Researcher: What are the two sequences?

Modeller: The target is a CRM domain-containing protein from Verrucomicrobiota: MDEPKPLTGAEKKELRGIAQRLKPHVHIGKQGLSETVLAEIEMALTKNGLIKIRFDADRTWIKQYAAEIAQKTQSEHVGGVGKVGIFFRDMPEED

The binder is a nanobody, starting as: QVQLVESGGGLVQAGGSLRLSCAASGSTSSIYHMGWYRQAPGKQRELVAAIMRDVPVDYGDFVKGRFTISRGNAKNTVYLQMNSLSVEDTAVYYCAAKGVDAPGGEFNYWGQGTQVTVSS

Co-folded model of the target and the binder:
């Protein structure tokens, strides 16, 4: 099976709009992106294709964390404002 | 041109379950986002659930885990599984879709609606 196609601009815009009203699914504190936090993110993505993560960190660190999350959970970082990041994953883990 | 047709509505006792279906036909390859909305008498239409690609992306707060949106194998059908129904769920349920040709990012295709009535 080919890799999932990247989200289109229209899809990203829609996901960002939906995410504005969502409460954060996961909070990342000062300990950063631990294995425990990654497992929490994975569980959230398994339940929802679209999640919001709140970071207790500087914007430089948030950008780094967002890239690492997207890579490790095979999700797409679709946006974020301030201390939040928004992630989407179409291919759920096996049940 | 996309047509949406809902089915599966009806009368059910409180605590019961229903499964709604929405079949899309026409130029369906342009659809990138689908969802269910409902409207009870005297109330504004409200989001129930939304799906993008093959995964749910949104649920209304009132759903509280009772409803699940999913997509059928044929991709042109979405479902809404409604469990633990209560009288407050009585409404007309509408299927809606966004196509890549939609102006303004609004849902531009709507079905005729299917009535769900929950009796106590």
């Amino acid at each position: 099976m080919d890799e999932p196609k990247p989200l289109t601009g229209a899809e990203k815009k829609e996901l960002r709009g939906i995410a504005q009203r969502l409460k954060p699914h996961v909070h990342i504190g000062k300990q950063g992106l631990s294995e425990t936090v990654l497992a929490e993110i994975e569980m959230a993505l398994t339940k929802n294709g679209l999640i919001k993560i709140r970071f207790d960190a500087d914007r430089t660190w948030i950008k780094q964390y967002a890239a690492e999350i997207a890579q490790k959970t095979q999700s797409e970082h679709v946006g974020g404002v301030g201390k939040v990041g928004i992630f989407f994953r179409d291919m759920p883990e096996e049940d | 041109q996309v047509q949406l047709v809902e089915s599966g509505g009806g009368l059910v006792q409180a605590g019961g379950s229903l499964r709604l279906s929405c079949a899309a036909s026409g130029s369906t390859s342009s659809i990138y986002h689908m969802g269910w909305y409902r409207q009870a008498p005297g109330k504004q239409r409200e989001l129930v659930a939304a799906i993008m690609r093959d995964v749910p992306v949104d649920y209304g707060d009132f759903v509280k885990g009772r409803f699940t949106i999913s997509r059928g194998n044929a991709k042109n059908t979405v479902y809404l599984q409604m469990n633990s129904l209560s009288v407050e769920d009585t409404a007309v349920y509408y299927c809606a879709a966004k196509g890549v040709d939609a102006p303004g990012g609004e849902f531009n295709y709507w079905g005729q609606g299917t009535q769900v009535t929950v009796s106590s």

Numbering runs sequentially along each chain, without an antibody scheme. Every complex here is modelled, so structures and outcomes alike are predictions rather than measurements.

Researcher: What is the site like?

Modeller: The target has a hydrophobic patch of Leu15, Ile18, Leu50 and Phe88, bordered by acidic Glu11, Glu14 and Asp90 and basic Arg21. The binder meets it mostly through its CDR2 loop, here positions 52 to 58, joined by Tyr32 and His33 in CDR1 and Lys98 in CDR3. Each round is built on and compared with the incumbent, the best design so far.

Researcher: What does the swap P56Y do?

Modeller: The modelled interaction gets much weaker. The binder's Pro56 shares a backbone-to-backbone hydrogen bond with target Gly49, whereas the tyrosine variant has no reliable placement. Proline restricts the backbone, so it may hold CDR2 in a shape that fits.

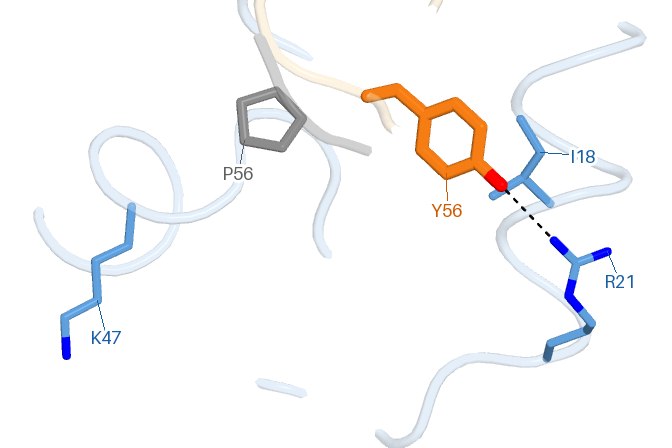
P56Y near target Ile18, Arg21 and Lys47, with the old side chain gray, the new one orange and target residues blue. In every panel, a dashed line is a polar contact in that particular model; a bond that most other predictions lack is treated as absent in the text.

Researcher: And histidine there, P56H?

Modeller: It also underperforms badly in silico, and its pose is uncertain. Two different side chains failing alike suggests that proline's compactness or rigidity matters.

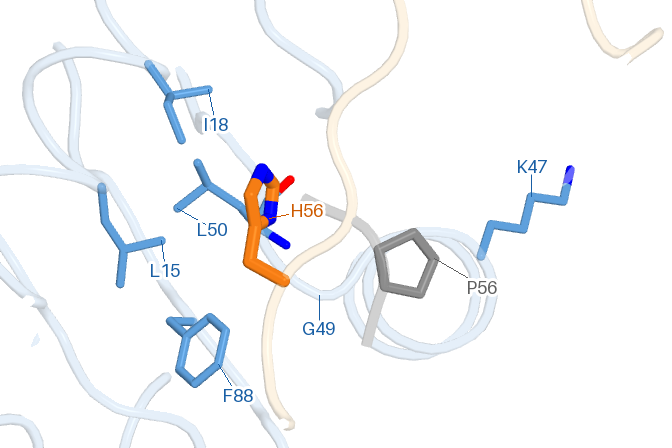
P56H laid onto the earlier design's pose, near target Gly49, Leu50 and Phe88.

Researcher: What about Y32V together with P56H?

Modeller: That pair is less likely to bind, by the model. The binder's Tyr32 rests against target Ala10 and Glu11, but the variant cannot be placed with confidence. The setback is smaller than with P56H alone, for reasons the contacts don't reveal.

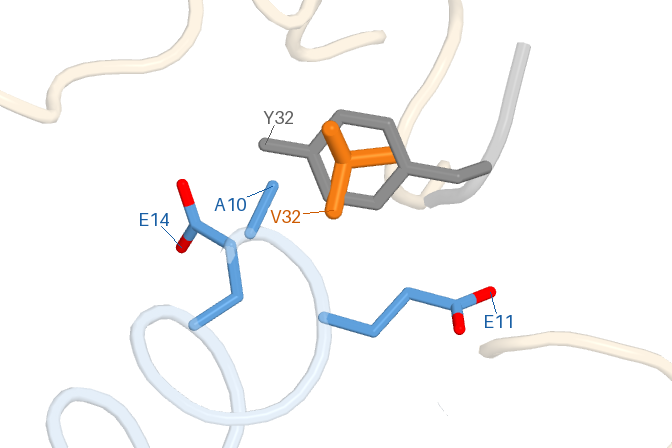
Y32V beside target Ala10, Glu11 and Glu14.

Researcher: How does M52F fare?

Modeller: It outperforms the start in silico and becomes the incumbent. The binder's Met52 lies against target Glu11, Glu14 and Leu15; phenylalanine keeps those contacts and adds Phe88. A rigid, nonpolar ring plausibly fills the patch better. Nearby, binder His33 takes over from Asp58 in touching target Ile18, and binder Tyr32 leaves target Ala10.

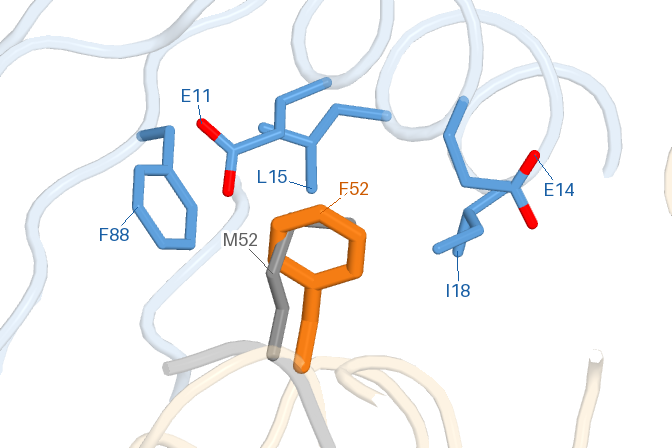
M52F among target Glu11, Glu14, Leu15 and Phe88.

Researcher: What happens with V55Y?

Modeller: Binding becomes far less likely, by the model. The binder's Val55 nestles among target Gly49, Phe88, Asp90 and Met91, and with tyrosine no dependable pose emerges. A space that suits valine may be too tight for a large ring.

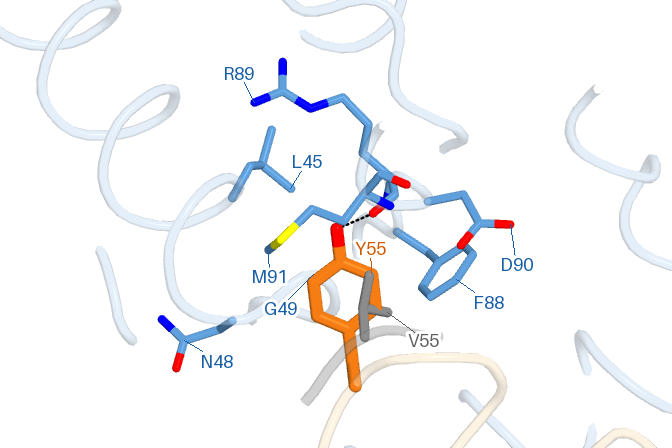
V55Y near target Gly49, Phe88, Asp90 and Met91.

Researcher: And the round with R53K and Y59F?

Modeller: The modelled interaction weakens sharply. The binder's Arg53 hydrogen-bonds to the backbone of target Lys5 and Pro6 and forms salt bridges with Glu11 and Asp90. Lysine keeps only the Glu11 bridge. Binder position 59 loses a marginal contact with target Asn48, and binder Asp54 loses its backbone bond to target Asp90. The swaps aren't separated, but lysine's single amine probably cannot replace arginine's broad, branched set of hydrogen-bond donors.

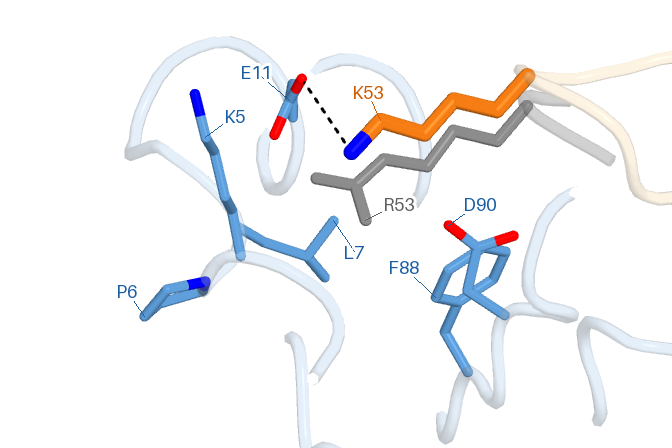
R53K near target Lys5, Pro6, Glu11 and Asp90.

Researcher: What does R53Y give?

Modeller: A large underperformance in silico. The network around binder Arg53 gives way to a complex too uncertain to read. Tyrosine offers bulk and a hydroxyl, but no positive charge to pair with target Glu11.

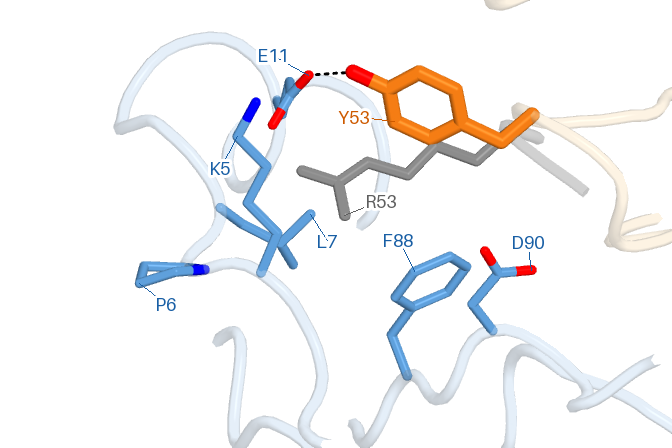
R53Y beside target Pro6, Glu11, Phe88 and Asp90.

Researcher: And next door, D54R?

Modeller: The modelled interaction gets stronger, so the incumbent now carries M52F and D54R. The binder's Asp54 puts a negative charge near target Asp90. Arginine keeps the backbone hydrogen bond to that residue, forms salt bridges with target Asp90 and Glu93, and lies along Met91. Turning repulsion into attraction likely explains the gain, even though binder Arg53 gives up its bridge to target Asp90 and binder Pro56 its bond to target Gly49.

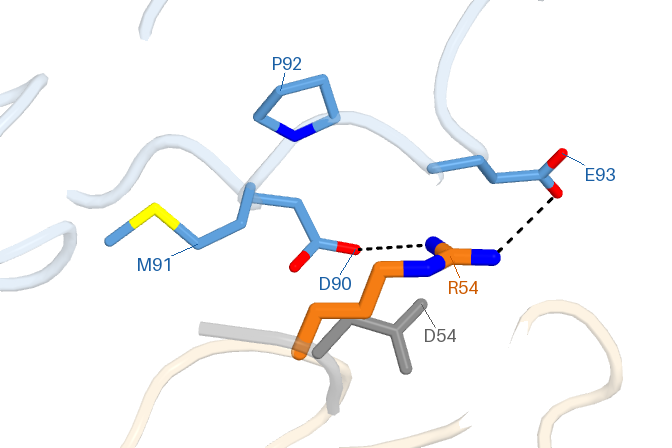
D54R alongside target Asp90, Met91, Pro92 and Glu93.

Researcher: How about F52I with R53G?

Modeller: By the model, this variant is much less likely to bind. It gives up the binder's Phe52 ring on the hydrophobic patch and the Arg53 side chain that pairs with target Glu11, and no trustworthy pose results. This round alone cannot divide the blame.

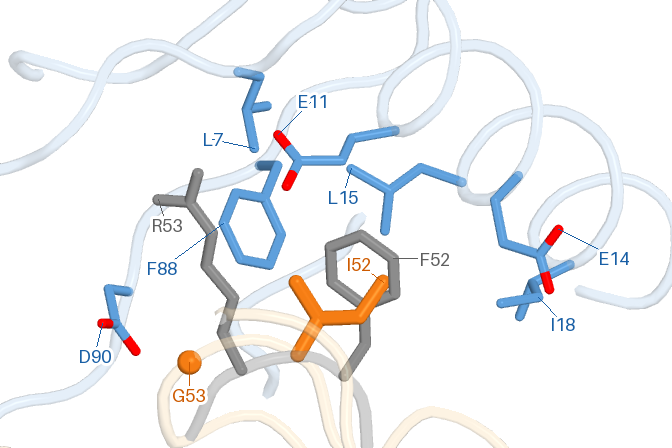
F52I and R53G near target Glu11, Leu15, Phe88 and Asp90.

Researcher: And R53P with R54S?

Modeller: They heavily underperform the incumbent in silico, with no clear placement. Both binder arginines go, and with them the charges facing target Glu11, Asp90 and Glu93. Proline might also distort the loop.

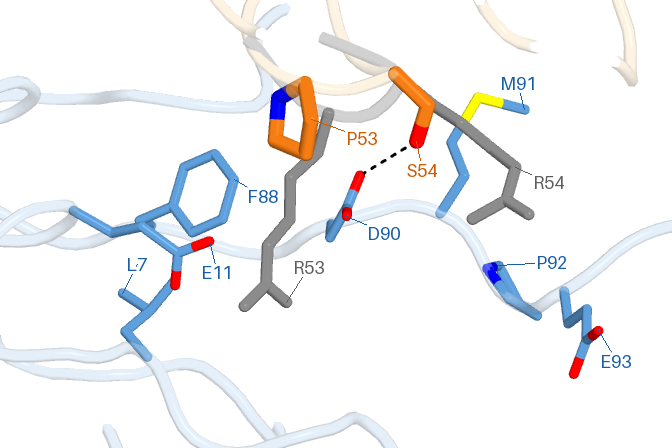
R53P and R54S near target Glu11, Asp90 and Glu93.

Researcher: What does F52N do?

Modeller: It makes the modelled interaction far weaker. The binder's Phe52 covers target Leu15 and Phe88, while the asparagine variant settles nowhere convincingly. A small polar amide is presumably a poor partner for that greasy surface.

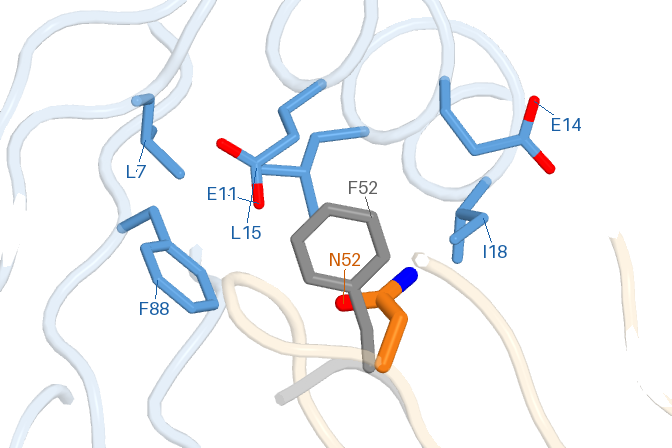
F52N laid onto the earlier design's pose, near target Leu7, Leu15 and Phe88.

Researcher: What about R53G alone?

Modeller: It is far less likely to bind, by the model. Glycine only grazes target Asp90, losing the bonds to the Lys5 and Pro6 backbone, the Glu11 bridge and the Phe88 packing. Binder Lys75 replaces Arg54 in bridging to target Asp90, apparently without making up the loss. So this swap could by itself account for the earlier result with F52I.

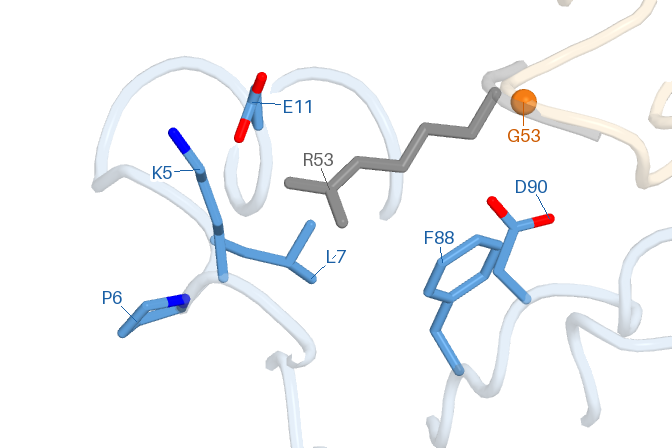
R53G beside target Lys5, Pro6, Glu11 and Asp90.

Researcher: How does R54W compare?

Modeller: It underperforms in silico. Tryptophan keeps the backbone bond to target Asp90 and the contact with Met91, but loses arginine's bridges to Asp90 and Glu93. The binder's framework residue Asn73 also loses a hydrogen bond to the backbone of target Glu94. Some earlier CDR2 contacts return, yet charge seems worth more here than bulk.

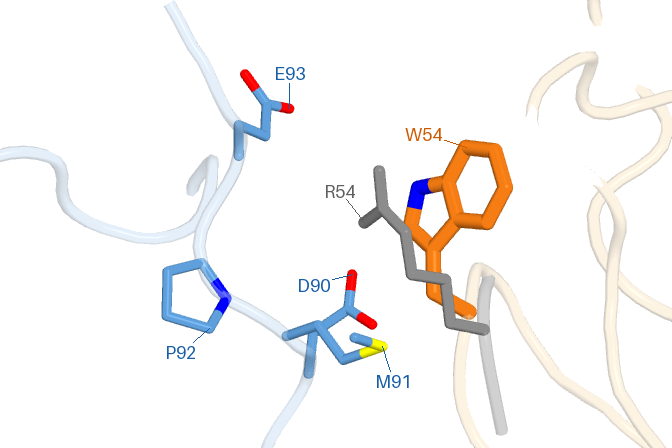
R54W alongside target Asp90, Met91 and Glu93.

Researcher: And R53E?

Modeller: The modelled interaction becomes much weaker. Glutamate still leans on target Phe88 and Asp90, but the backbone hydrogen bonds and the bridge to target Glu11 disappear. Its negative charge also sits near Asp90, probably adding repulsion.

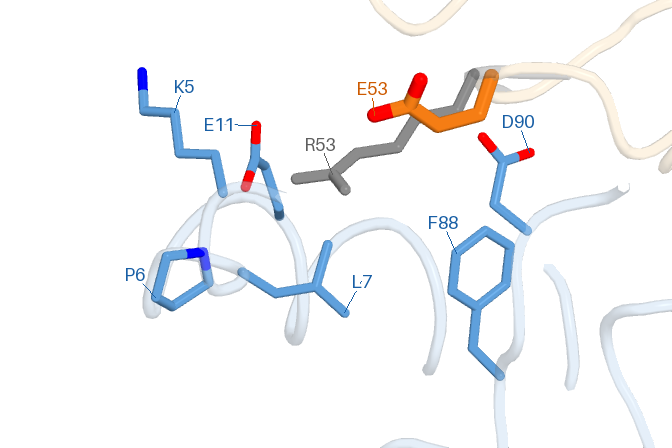
R53E near target Glu11, Phe88 and Asp90.

Researcher: Over in CDR1, what does Y32W do?

Modeller: It ties in silico, and the incumbent stays. Tryptophan rests on target Glu11 and Glu14 just as tyrosine does. Other contacts shift, with the bridge to target Asp90 passing from binder Arg54 to Arg53, but the larger ring brings no evident benefit.

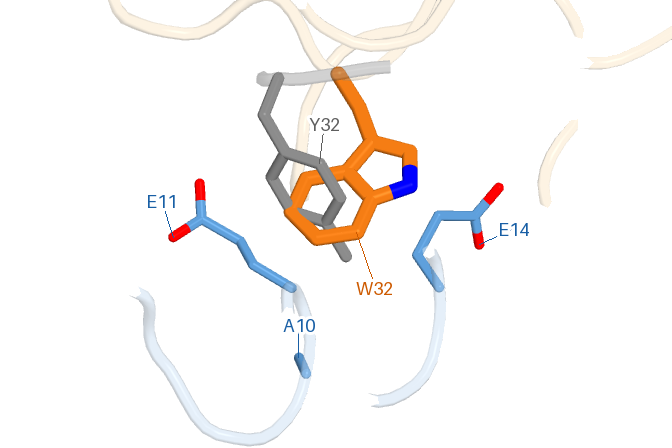
Y32W beside target Ala10, Glu11 and Glu14.

Researcher: And Y32I with H33L?

Modeller: Together they outperform the incumbent in silico, and both are carried forward. The binder's Ile32 keeps the packing against target Glu11 and Glu14. Binder His33 hydrogen-bonds to target Glu14 and presses against it and Ile18, whereas leucine only brushes them. Contacts are lost elsewhere too, so they don't explain the gain, and neither swap can be credited alone.

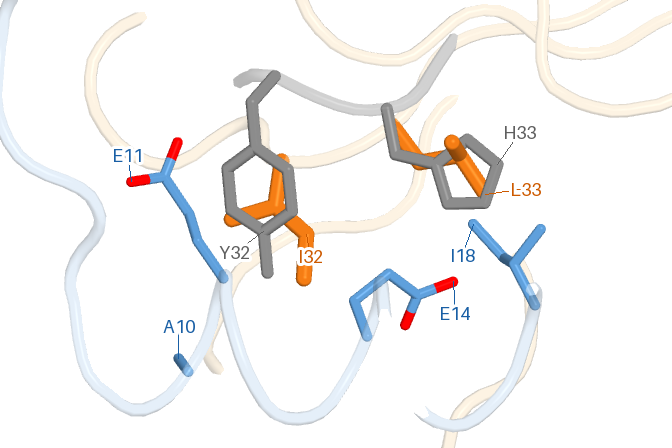
Y32I and H33L near target Glu11, Glu14 and Ile18.

Researcher: What does R53G do on this background?

Modeller: Binding is less likely, by the model, though the drop is smaller than before. Arginine's links to target Lys5, Pro6, Glu11 and Phe88 again vanish, leaving a faint touch on Asp90. The altered CDR1 may cushion the loss.

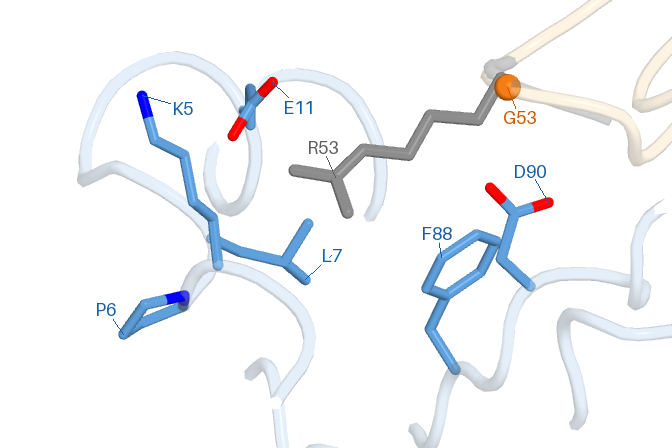
R53G among target Lys5, Pro6, Glu11 and Phe88.

Researcher: How about I32V with F52I?

Modeller: The modelled interaction is essentially unchanged, so neither swap is kept. Binder Val32 holds target Glu11 and Glu14 and adds Ala10. Binder Phe52 reaches target Leu7, Glu11, Leu15 and Phe88, while isoleucine retains only Leu15. Binder Arg53 gains packing on target Leu7 and Glu11, which may compensate. At least in this pairing, position 52 needn't be aromatic.

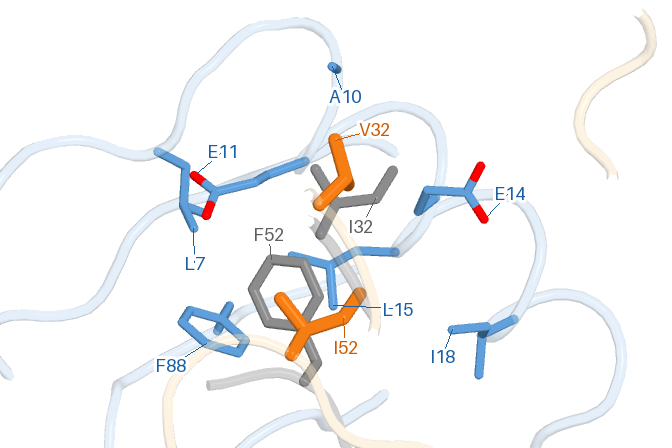
F52I and I32V near target Leu7, Ala10, Glu11 and Leu15.

Researcher: And R54Y?

Modeller: It underperforms the incumbent in silico. Tyrosine keeps the backbone bond to target Asp90 and lies along Met91 and Glu93, but a hydrogen bond replaces the salt bridge to Glu93. As with tryptophan, a neutral ring seems to suit this acidic loop less than a positive charge.

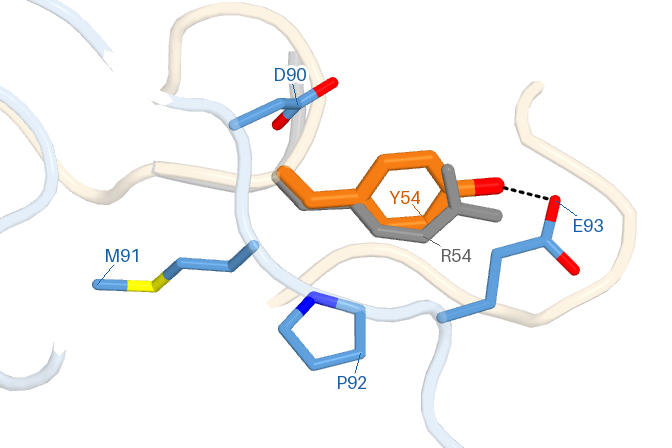
R54Y alongside target Asp90, Met91 and Glu93.

Researcher: Which design ranks highest overall?

Modeller: The one carrying Y32I, H33L, M52F and D54R. By the model it is far more likely to bind than the start, and its interface is confidently predicted. Its sequence is: QVQLVESGGGLVQAGGSLRLSCAASGSTSSIILMGWYRQAPGKQRELVAAIFRRVPVDYGDFVKGRFTISRGNAKNTVYLQMNSLSVEDTAVYYCAAKGVDAPGGEFNYWGQGTQVTVSS

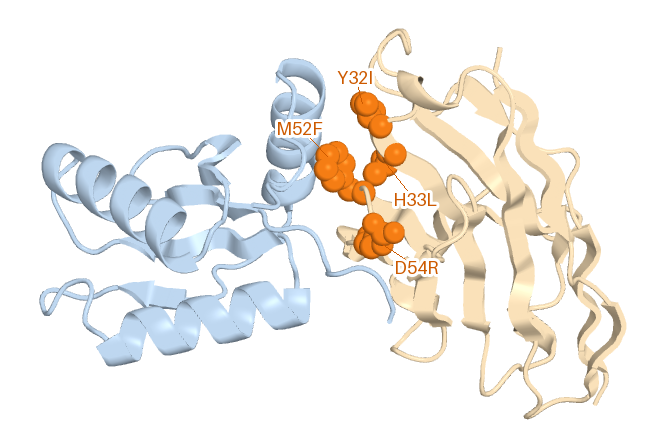
The whole final complex, with the target pale blue, the binder pale orange and side chains that differ from the start as orange spheres.

Researcher: So what does this target want from a binder?

Modeller: The predictions favor a CDR2 that combines hydrophobic packing with positive charge. Binder position 52 wants a nonpolar side chain over target Leu15 and Phe88, with phenylalanine ahead of methionine. Position 53 wants arginine, which reaches both target Glu11 and the backbone of Lys5 and Pro6. Position 54 also does best with arginine, facing the target's acidic loop around Asp90 and Glu93.

They also favor keeping the binder's compact Val55 and Pro56. In CDR1, position 32 is fairly tolerant, and Ile32 with Leu33 does well. Binder Asp58 and Lys98 form salt bridges with target Arg21 and Glu14 respectively, though no swap tests them. The model argues against a small polar residue at 52, any of the tested replacements at 53, acids at 53 or 54, and aromatic rings at 54, 55 or 56.